Student: What surface does this antibody Fv cover on bS20, a small ribosomal subunit protein from the Patescibacteria group?
Target: MAITSSAKKAIRVAEHRQVFNVHRKQMILSLERQVRKALTAGDVSGAKALLPKMYQAIDKAAKTKFIKKNTAARMKSRVAARVNKGTKK
Starting Fv: VH: QVQLVQSGAEVKKPGSSVKVSCKASGGSFSDFDISWVRQAPGQGLEWMGRILLLLGLTNYAQKFQGRVTITADESTSTAYMELSSLRSEDTAVYYCASDGVRDRYSDYTLTIWGQGTMVTVSS VL: DIQMTQSPSSLSASVGDRVTITCRASQGIPGFLAWYQQKPGKAPKLLIYDASKLQTGVPSRFSGSGSGTDFTFTISSLQPEDIATYYCQQDYKETYTFGGGTKVEIK

Predicted complex (target, then binder):
Amino acid sequence: MAITSSAKKAIRVAEHRQVFNVHRKQMILSLERQVRKALTAGDVSGAKALLPKMYQAIDKAAKTKFIKKNTAARMKSRVAARVNKGTKK
Amino acid sequence: QVQLVQSGAEVKKPGSSVKVSCKASGGSFSDFDISWVRQAPGQGLEWMGRILLLLGLTNYAQKFQGRVTITADESTSTAYMELSSLRSEDTAVYYCASDGVRDRYSDYTLTIWGQGTMVTVSS
Amino acid sequence: DIQMTQSPSSLSASVGDRVTITCRASQGIPGFLAWYQQKPGKAPKLLIYDASKLQTGVPSRFSGSGSGTDFTFTISSLQPEDIATYYCQQDYKETYTFGGGTKVEIK
Repeated sequence: MAITSSAKKAIRVAEHRQVFNVHRKQMILSLERQVRKALTAGDVSGAKALLPKMYQAIDKAAKTKFIKKNTAARMKSRVAARVNKGTKK
Repeated sequence: QVQLVQSGAEVKKPGSSVKVSCKASGGSFSDFDISWVRQAPGQGLEWMGRILLLLGLTNYAQKFQGRVTITADESTSTAYMELSSLRSEDTAVYYCASDGVRDRYSDYTLTIWGQGTMVTVSS
Repeated sequence: DIQMTQSPSSLSASVGDRVTITCRASQGIPGFLAWYQQKPGKAPKLLIYDASKLQTGVPSRFSGSGSGTDFTFTISSLQPEDIATYYCQQDYKETYTFGGGTKVEIK
């Protein structure tokens, strides 16, 4: 059976969404590593300065349903706690 | 200190699945980045994948993508690695390993290792 | 995934000798490289991280260097307890590939 026009469009939409989800994950992981490196270097203020970008990346992942919204809230809370732990020590 | 204790040896038939557990103690479980590494008899180390517990995110080596699933249960401080569609070449010692030294947010280097779990796949 | 080519696959040296092992990455990995020691029947032990930083408790005869794609691990004066297999591992980006290993023996 030949692929219909509607089926071809659905395939293109699914492939496009998959590419964005890979980028969402990669951005979150890249930012987590930057936070980790800053904390290792004792640069707590640098780690703290990364939090807005981290929140934005996590929120975008939730918006596109790469992750669920309660998962996004948990991620943000955990990253903030890790950075705050570094400031209190 | 932080310790990783793995489940016991398993013997499996080709085509089946195995799920190995890795219980962490001596630290905050969510601070761990848990990797799974295997070693076939007489062979080198092969990184299979990891779970970044802080964020609940997983990554898998291309070779194992589609066959491996790494999960965690925070209530029991236990990570799991499940490998499906087993073949005889999957016979190996499977290690869990972590960067989990206290307050160390450095690289994903594997400073803490479990004792290993022998998985034998034979007809 | 980034491929790690480790050489040699094995070597024999005398106590006191300088031993050198190399790893080459299939693409640049800006210093995200670790070296592990594994003795028979044991889990690997981290020796070097970030290409050149010595893990706590590791003797200073062990060292690492390199950047980009070419990395070197050195034992400045081989000791009997250094008989082991050594592995490099890159931890750049999302996957963390090991080299093939180098078995070090004493003559």

Tutor: A helical face where basic residues, including R33, R36 and R78, surround acidic E32 and nonpolar L29 and M75. Every structure and outcome here is a computed prediction, with nothing measured experimentally. Numbering is sequential along each chain, and residues without VH or VL are the target's. Each design is compared with the template, the best so far.

Student: What comes of T to A at VH position 111 with E to F at VL position 94?

Tutor: Predicted binding improves, making this the template. In CDR-L3, VL E94 hydrogen-bonds to Q26 and touches L29; the phenylalanine spreads across Q26, L29, S30 and R33. VH 111, in CDR-H3, makes no lasting contact either way, so the broader nonpolar surface is the likelier cause.

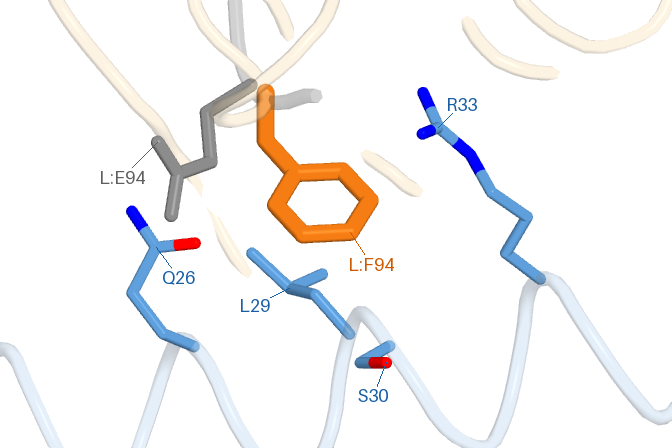
E to F at VL position 94 near Q26, L29, S30 and R33, with the old side chain gray, the new orange and target residues blue. In every panel, a dashed line is a polar contact in that particular model; the text counts only contacts that most of the models share.

Student: And in CDR-H2, L to I at VH position 52 with L to M at VH position 53?

Tutor: That ranks worse. VH 52 shifts from E32 to L29, and VH M53 hydrogen-bonds to R78 through backbone. VL F94 loses Q26, so the loop may seat differently, at a cost elsewhere.

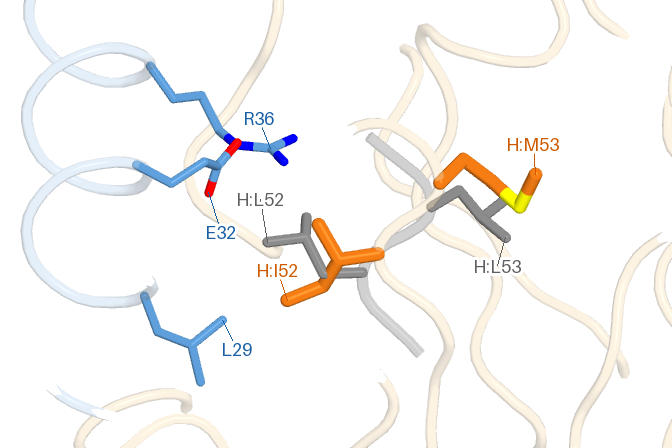
L to I at VH position 52 and L to M at VH position 53, with L29, E32 and R36.

Student: What about L to V at VH position 53 and F to G at VL position 94?

Tutor: The modelled interaction gets weaker. VH 53 only grazes R78 either way, but glycine, lacking a side chain, gives up nearly all the ring's packing. That is the probable cost.

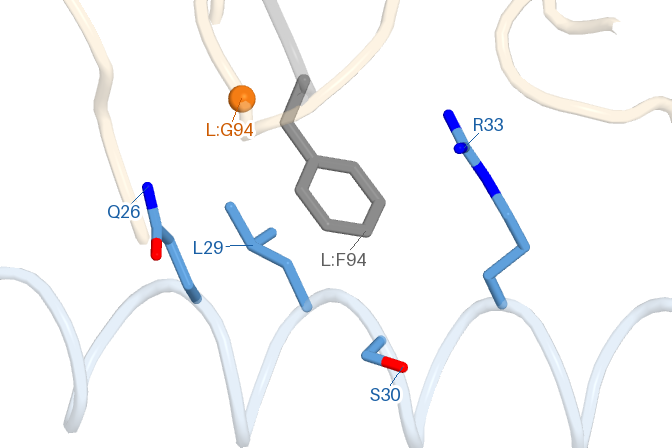
F to G at VL position 94, with Q26, L29, S30 and R33.

Student: Suppose L to I at VH position 52 comes with L to M at VH position 57?

Tutor: Predicted binding is reduced. The longer methionine, also in CDR-H2, keeps I28 and M75 but exchanges L29 for K25 and F66. VH I52 again leaves E32 for L29, making it a shared suspect, though it never appears alone.

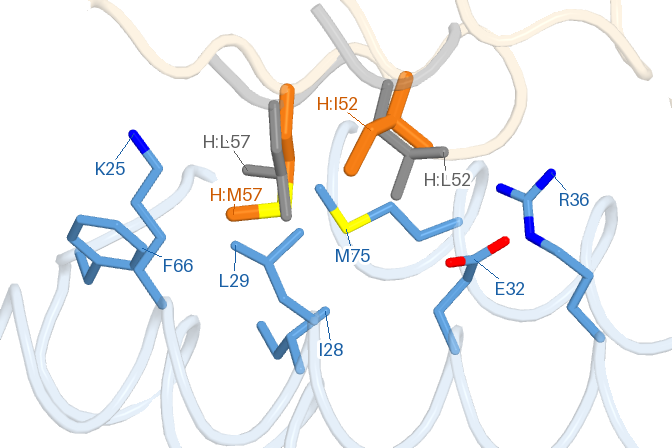
L to M at VH position 57 and L to I at VH position 52, with I28, L29, E32 and M75.

Student: How about L to S at VH position 52, R to P at VH position 102 and F to E at VL position 94?

Tutor: This design ranks far worse. The serine only brushes L29, and the glutamate retains just Q26 from the ring's patch. VH 102 has no stable contact either way, though proline could constrain CDR-H3. The causes cannot be separated.

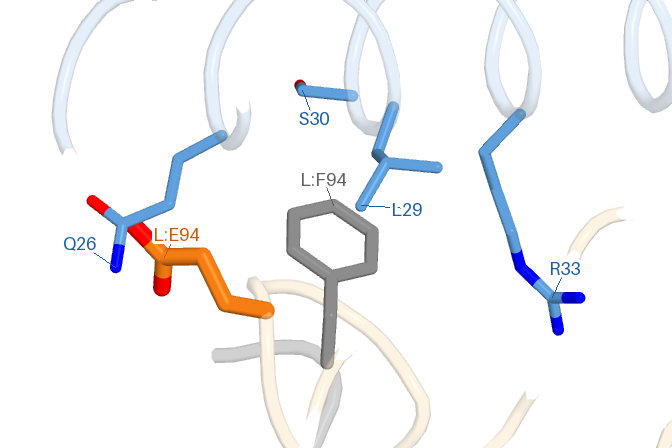
F to E at VL position 94, with Q26, L29, S30 and R33.

Student: What follows from R to W at VH position 104, F to Y at VL position 32 and D to N at VL position 91?

Tutor: The modelled interaction gets stronger, and this becomes the template. In CDR-H3, VH 104 moves from T40 to R82, where an aromatic ring may suit the basic surroundings better than arginine. VL 32, in CDR-L1, stays against R33. VL N91, in CDR-L3, loses its salt bridge to R33 but keeps the backbone hydrogen bond, and VL Y92 adds another. The credit belongs to the set.

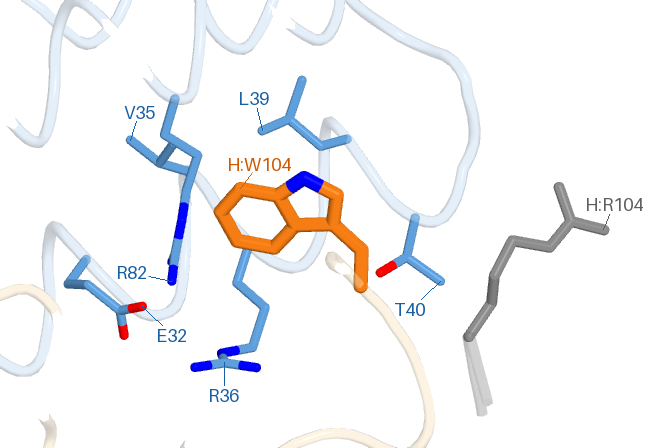
R to W at VH position 104, the old binder overlaid on the new pose, with R36, T40 and R82.

Student: Back in CDR-H2, what about R to H at VH position 50 and L to V at VH position 55?

Tutor: Predicted binding falls sharply. VH 50 loses its light touch on L29. The valine keeps M75 and gains I28 but leaves E32 and M54, perhaps being too short to fill the leucine's place.

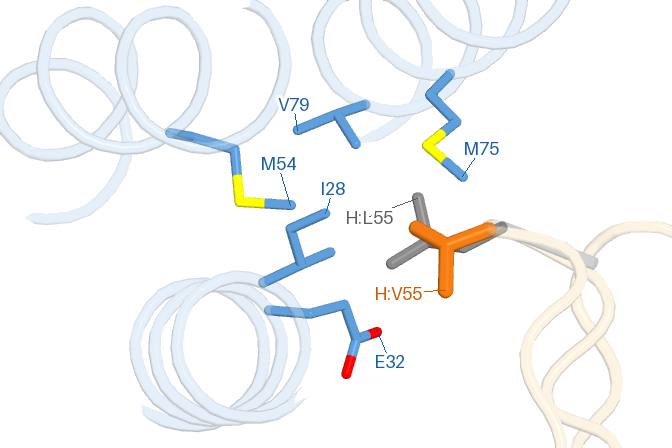
L to V at VH position 55, with I28, E32, M54 and M75.

Student: And L to F at VH position 54 with Y to H at VH position 108?

Tutor: The pair is computed to be strongly unfavorable. In CDR-H2, VH F54 adds E32 and V79 but loses the backbone hydrogen bond to R78. In CDR-H3, VH Y108 hydrogen-bonds to E32 and lies against R33 and R36, whereas the smaller histidine hardly reaches them.

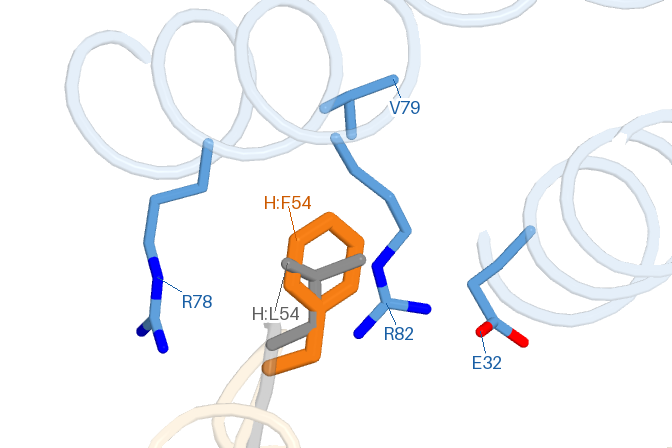
L to F at VH position 54, with E32, R78, V79 and R82.

Student: What if L to F at VH position 54 accompanies W to L at VH position 104?

Tutor: It ranks much worse. The template's residues meet R78 and R82, but this design yields no reliable pose, so its contacts cannot be read. Both designs with VH F54 fall heavily, suggesting the ring is too bulky there.

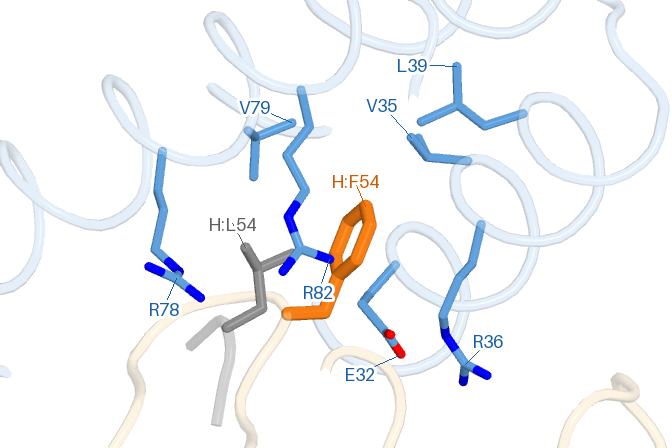
L to F at VH position 54, with E32, R78, V79 and R82.

Student: How do L to S at VH position 52, W to R at VH position 104 and Y to F at VL position 32 fare?

Tutor: Predicted binding is about unchanged, so the template stays. The serine hydrogen-bonds to E32, where leucine only packs. VH 104 leaves R82 and skims T40, while VL 32 keeps R33. Gains and losses may cancel, or each may matter little.

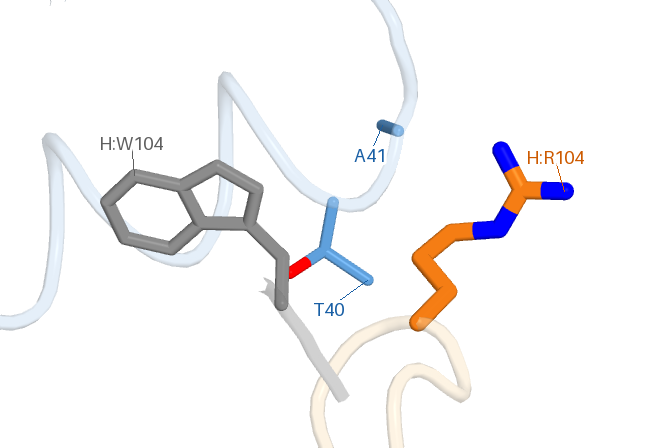
W to R at VH position 104, the old binder overlaid on the new pose, with T40 and A41.

Student: What of Y to N at VH position 105, Y to K at VL position 32 and F to L at VL position 94?

Tutor: The modelled interaction weakens. VH 105, in CDR-H3, loses its faint contact with R36 and T40, and VL L94 slides from S30 toward K25 and Q26, keeping L29. VL K32 replaces packing on R33 with a positive charge near K37, plausibly a repulsion.

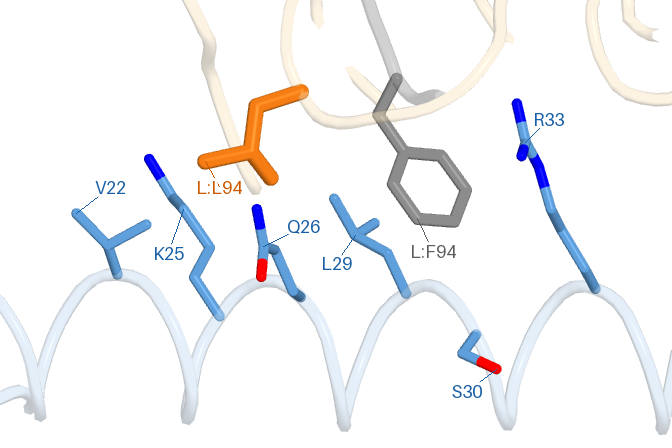
F to L at VL position 94, with K25, Q26, L29 and S30.

Student: And L to S at VH position 52 with D to I at VH position 99?

Tutor: This ranks better and becomes the template. The serine hydrogen-bonds to E32, although VH Y108 stops doing so. In CDR-H3, VH 99 trades a salt bridge with R36 for packing against it, and VH S30 and VH D31 gain backbone hydrogen bonds to R36. Arginine's long side chain can accommodate nonpolar partners, which may help. Given the serine's mixed history, neither substitution earns sole credit.

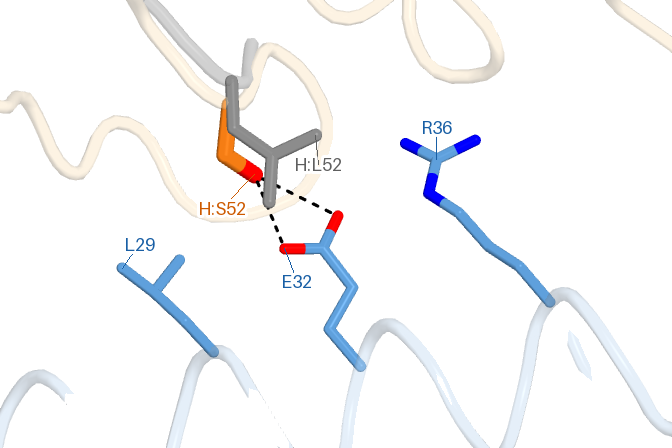
L to S at VH position 52, with L29, E32 and R36.

Student: What happens with L to V at VH position 57, N to H at VH position 59 and Y to V at VH position 108?

Tutor: Predicted binding is greatly reduced, and no dependable pose emerges. In the template, VH L57 covers I28, L29 and M75, nearby VH N59 grazes K25 and L29, and VH Y108 engages R33 and R36. Shrinking both the leucine and the tyrosine may remove too much support.

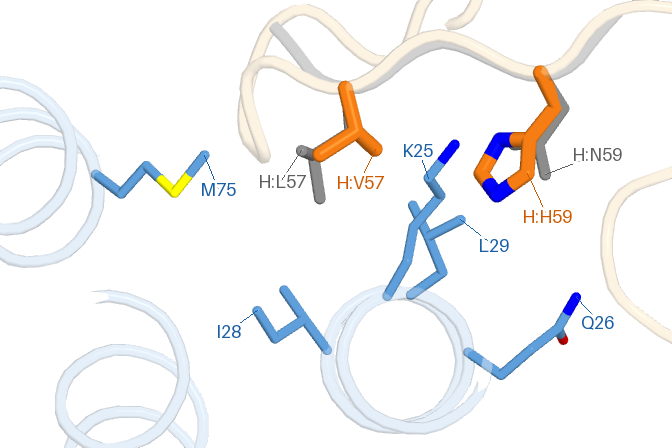
L to V at VH position 57 and N to H at VH position 59, overlaid on the earlier pose, with K25, I28, L29 and M75.

Student: And R to A at VH position 50 with Y to H at VH position 105?

Tutor: These are computed to be very unfavorable. VH 50 loses L29 and VH 105 loses T40. Elsewhere, VH I99 leaves R36 and VH D107 loses its salt bridge to R33, so the original side chains may help position CDR-H3.

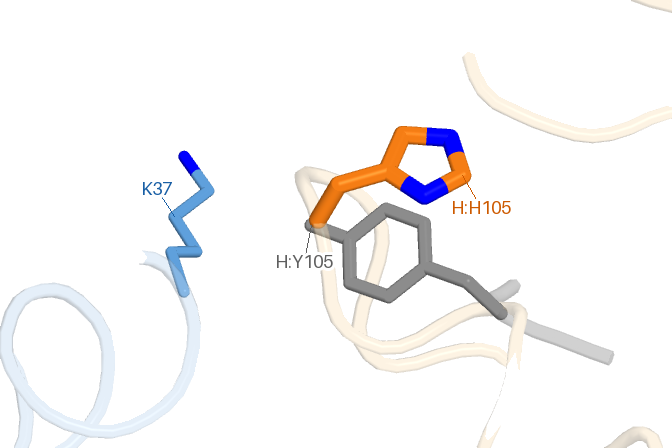
Y to H at VH position 105, the old binder overlaid on the new pose, with K37.

Student: What about S to R at VH position 30 and L to I at VH position 57?

Tutor: It ranks about level, leaving the template in place. In CDR-H1, VH R30 keeps the backbone hydrogen bond to R36 and packs against R78, where like charge may offset the benefit. The isoleucine preserves I28, L29 and M75 and adds K25.

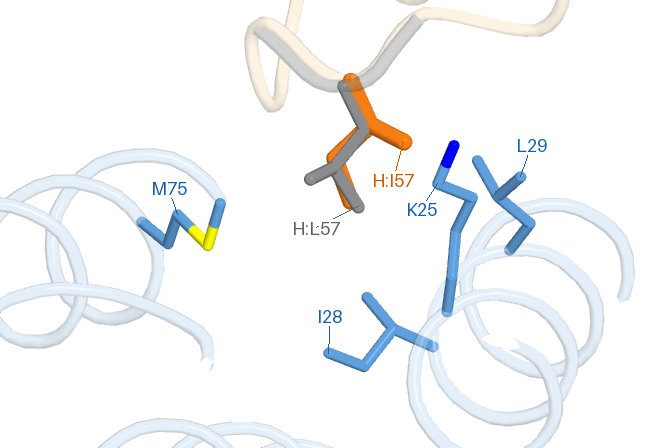
L to I at VH position 57, with K25, I28, L29 and M75.

Student: Which design is best overall?

Tutor: The one carrying VH S52, I99, W104 and A111 with VL Y32, N91 and F94. It ranks far above the start, with a confidently predicted interface.
Final Fv: VH: QVQLVQSGAEVKKPGSSVKVSCKASGGSFSDFDISWVRQAPGQGLEWMGRISLLLGLTNYAQKFQGRVTITADESTSTAYMELSSLRSEDTAVYYCASIGVRDWYSDYTLAIWGQGTMVTVSS VL: DIQMTQSPSSLSASVGDRVTITCRASQGIPGYLAWYQQKPGKAPKLLIYDASKLQTGVPSRFSGSGSGTDFTFTISSLQPEDIATYYCQQNYKFTYTFGGGTKVEIK

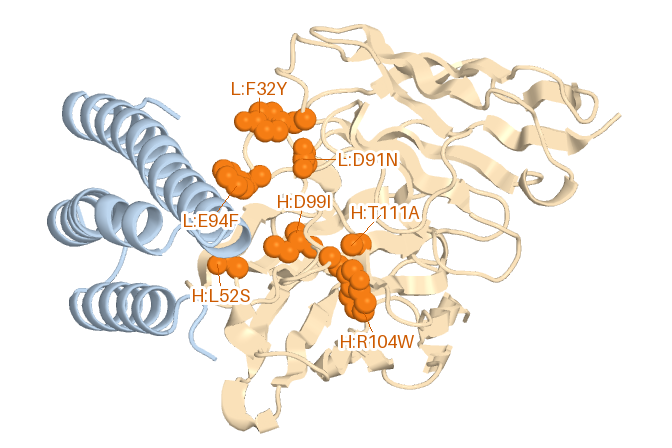
The final complex, target pale blue and binder pale orange, with side chains that differ from the start as orange spheres.

Student: So what does this target want?

Tutor: The predictions favor nonpolar coverage of its exposed helices: phenylalanine at VL 94 over L29 and S30, leucines at VH 54 and 55 by R78 and M75, and leucine or isoleucine at VH 57. Around R33 and R36, they favor VH Y108, an aromatic at VL 32 and, together, VH I99 and VH S52, whose hydroxyl meets E32. VH R50 and VH Y105 appear worth keeping. Acidic VH D31, E74 and D107 pair with arginines, yet some salt bridges prove expendable.

They disfavor extra bulk at VH 54, isoleucine at VH 52, smaller side chains at VH 55, VH 108 or VL 94, and positive charge beside K37. Since substitutions always come in groups, each of these preferences is an inference.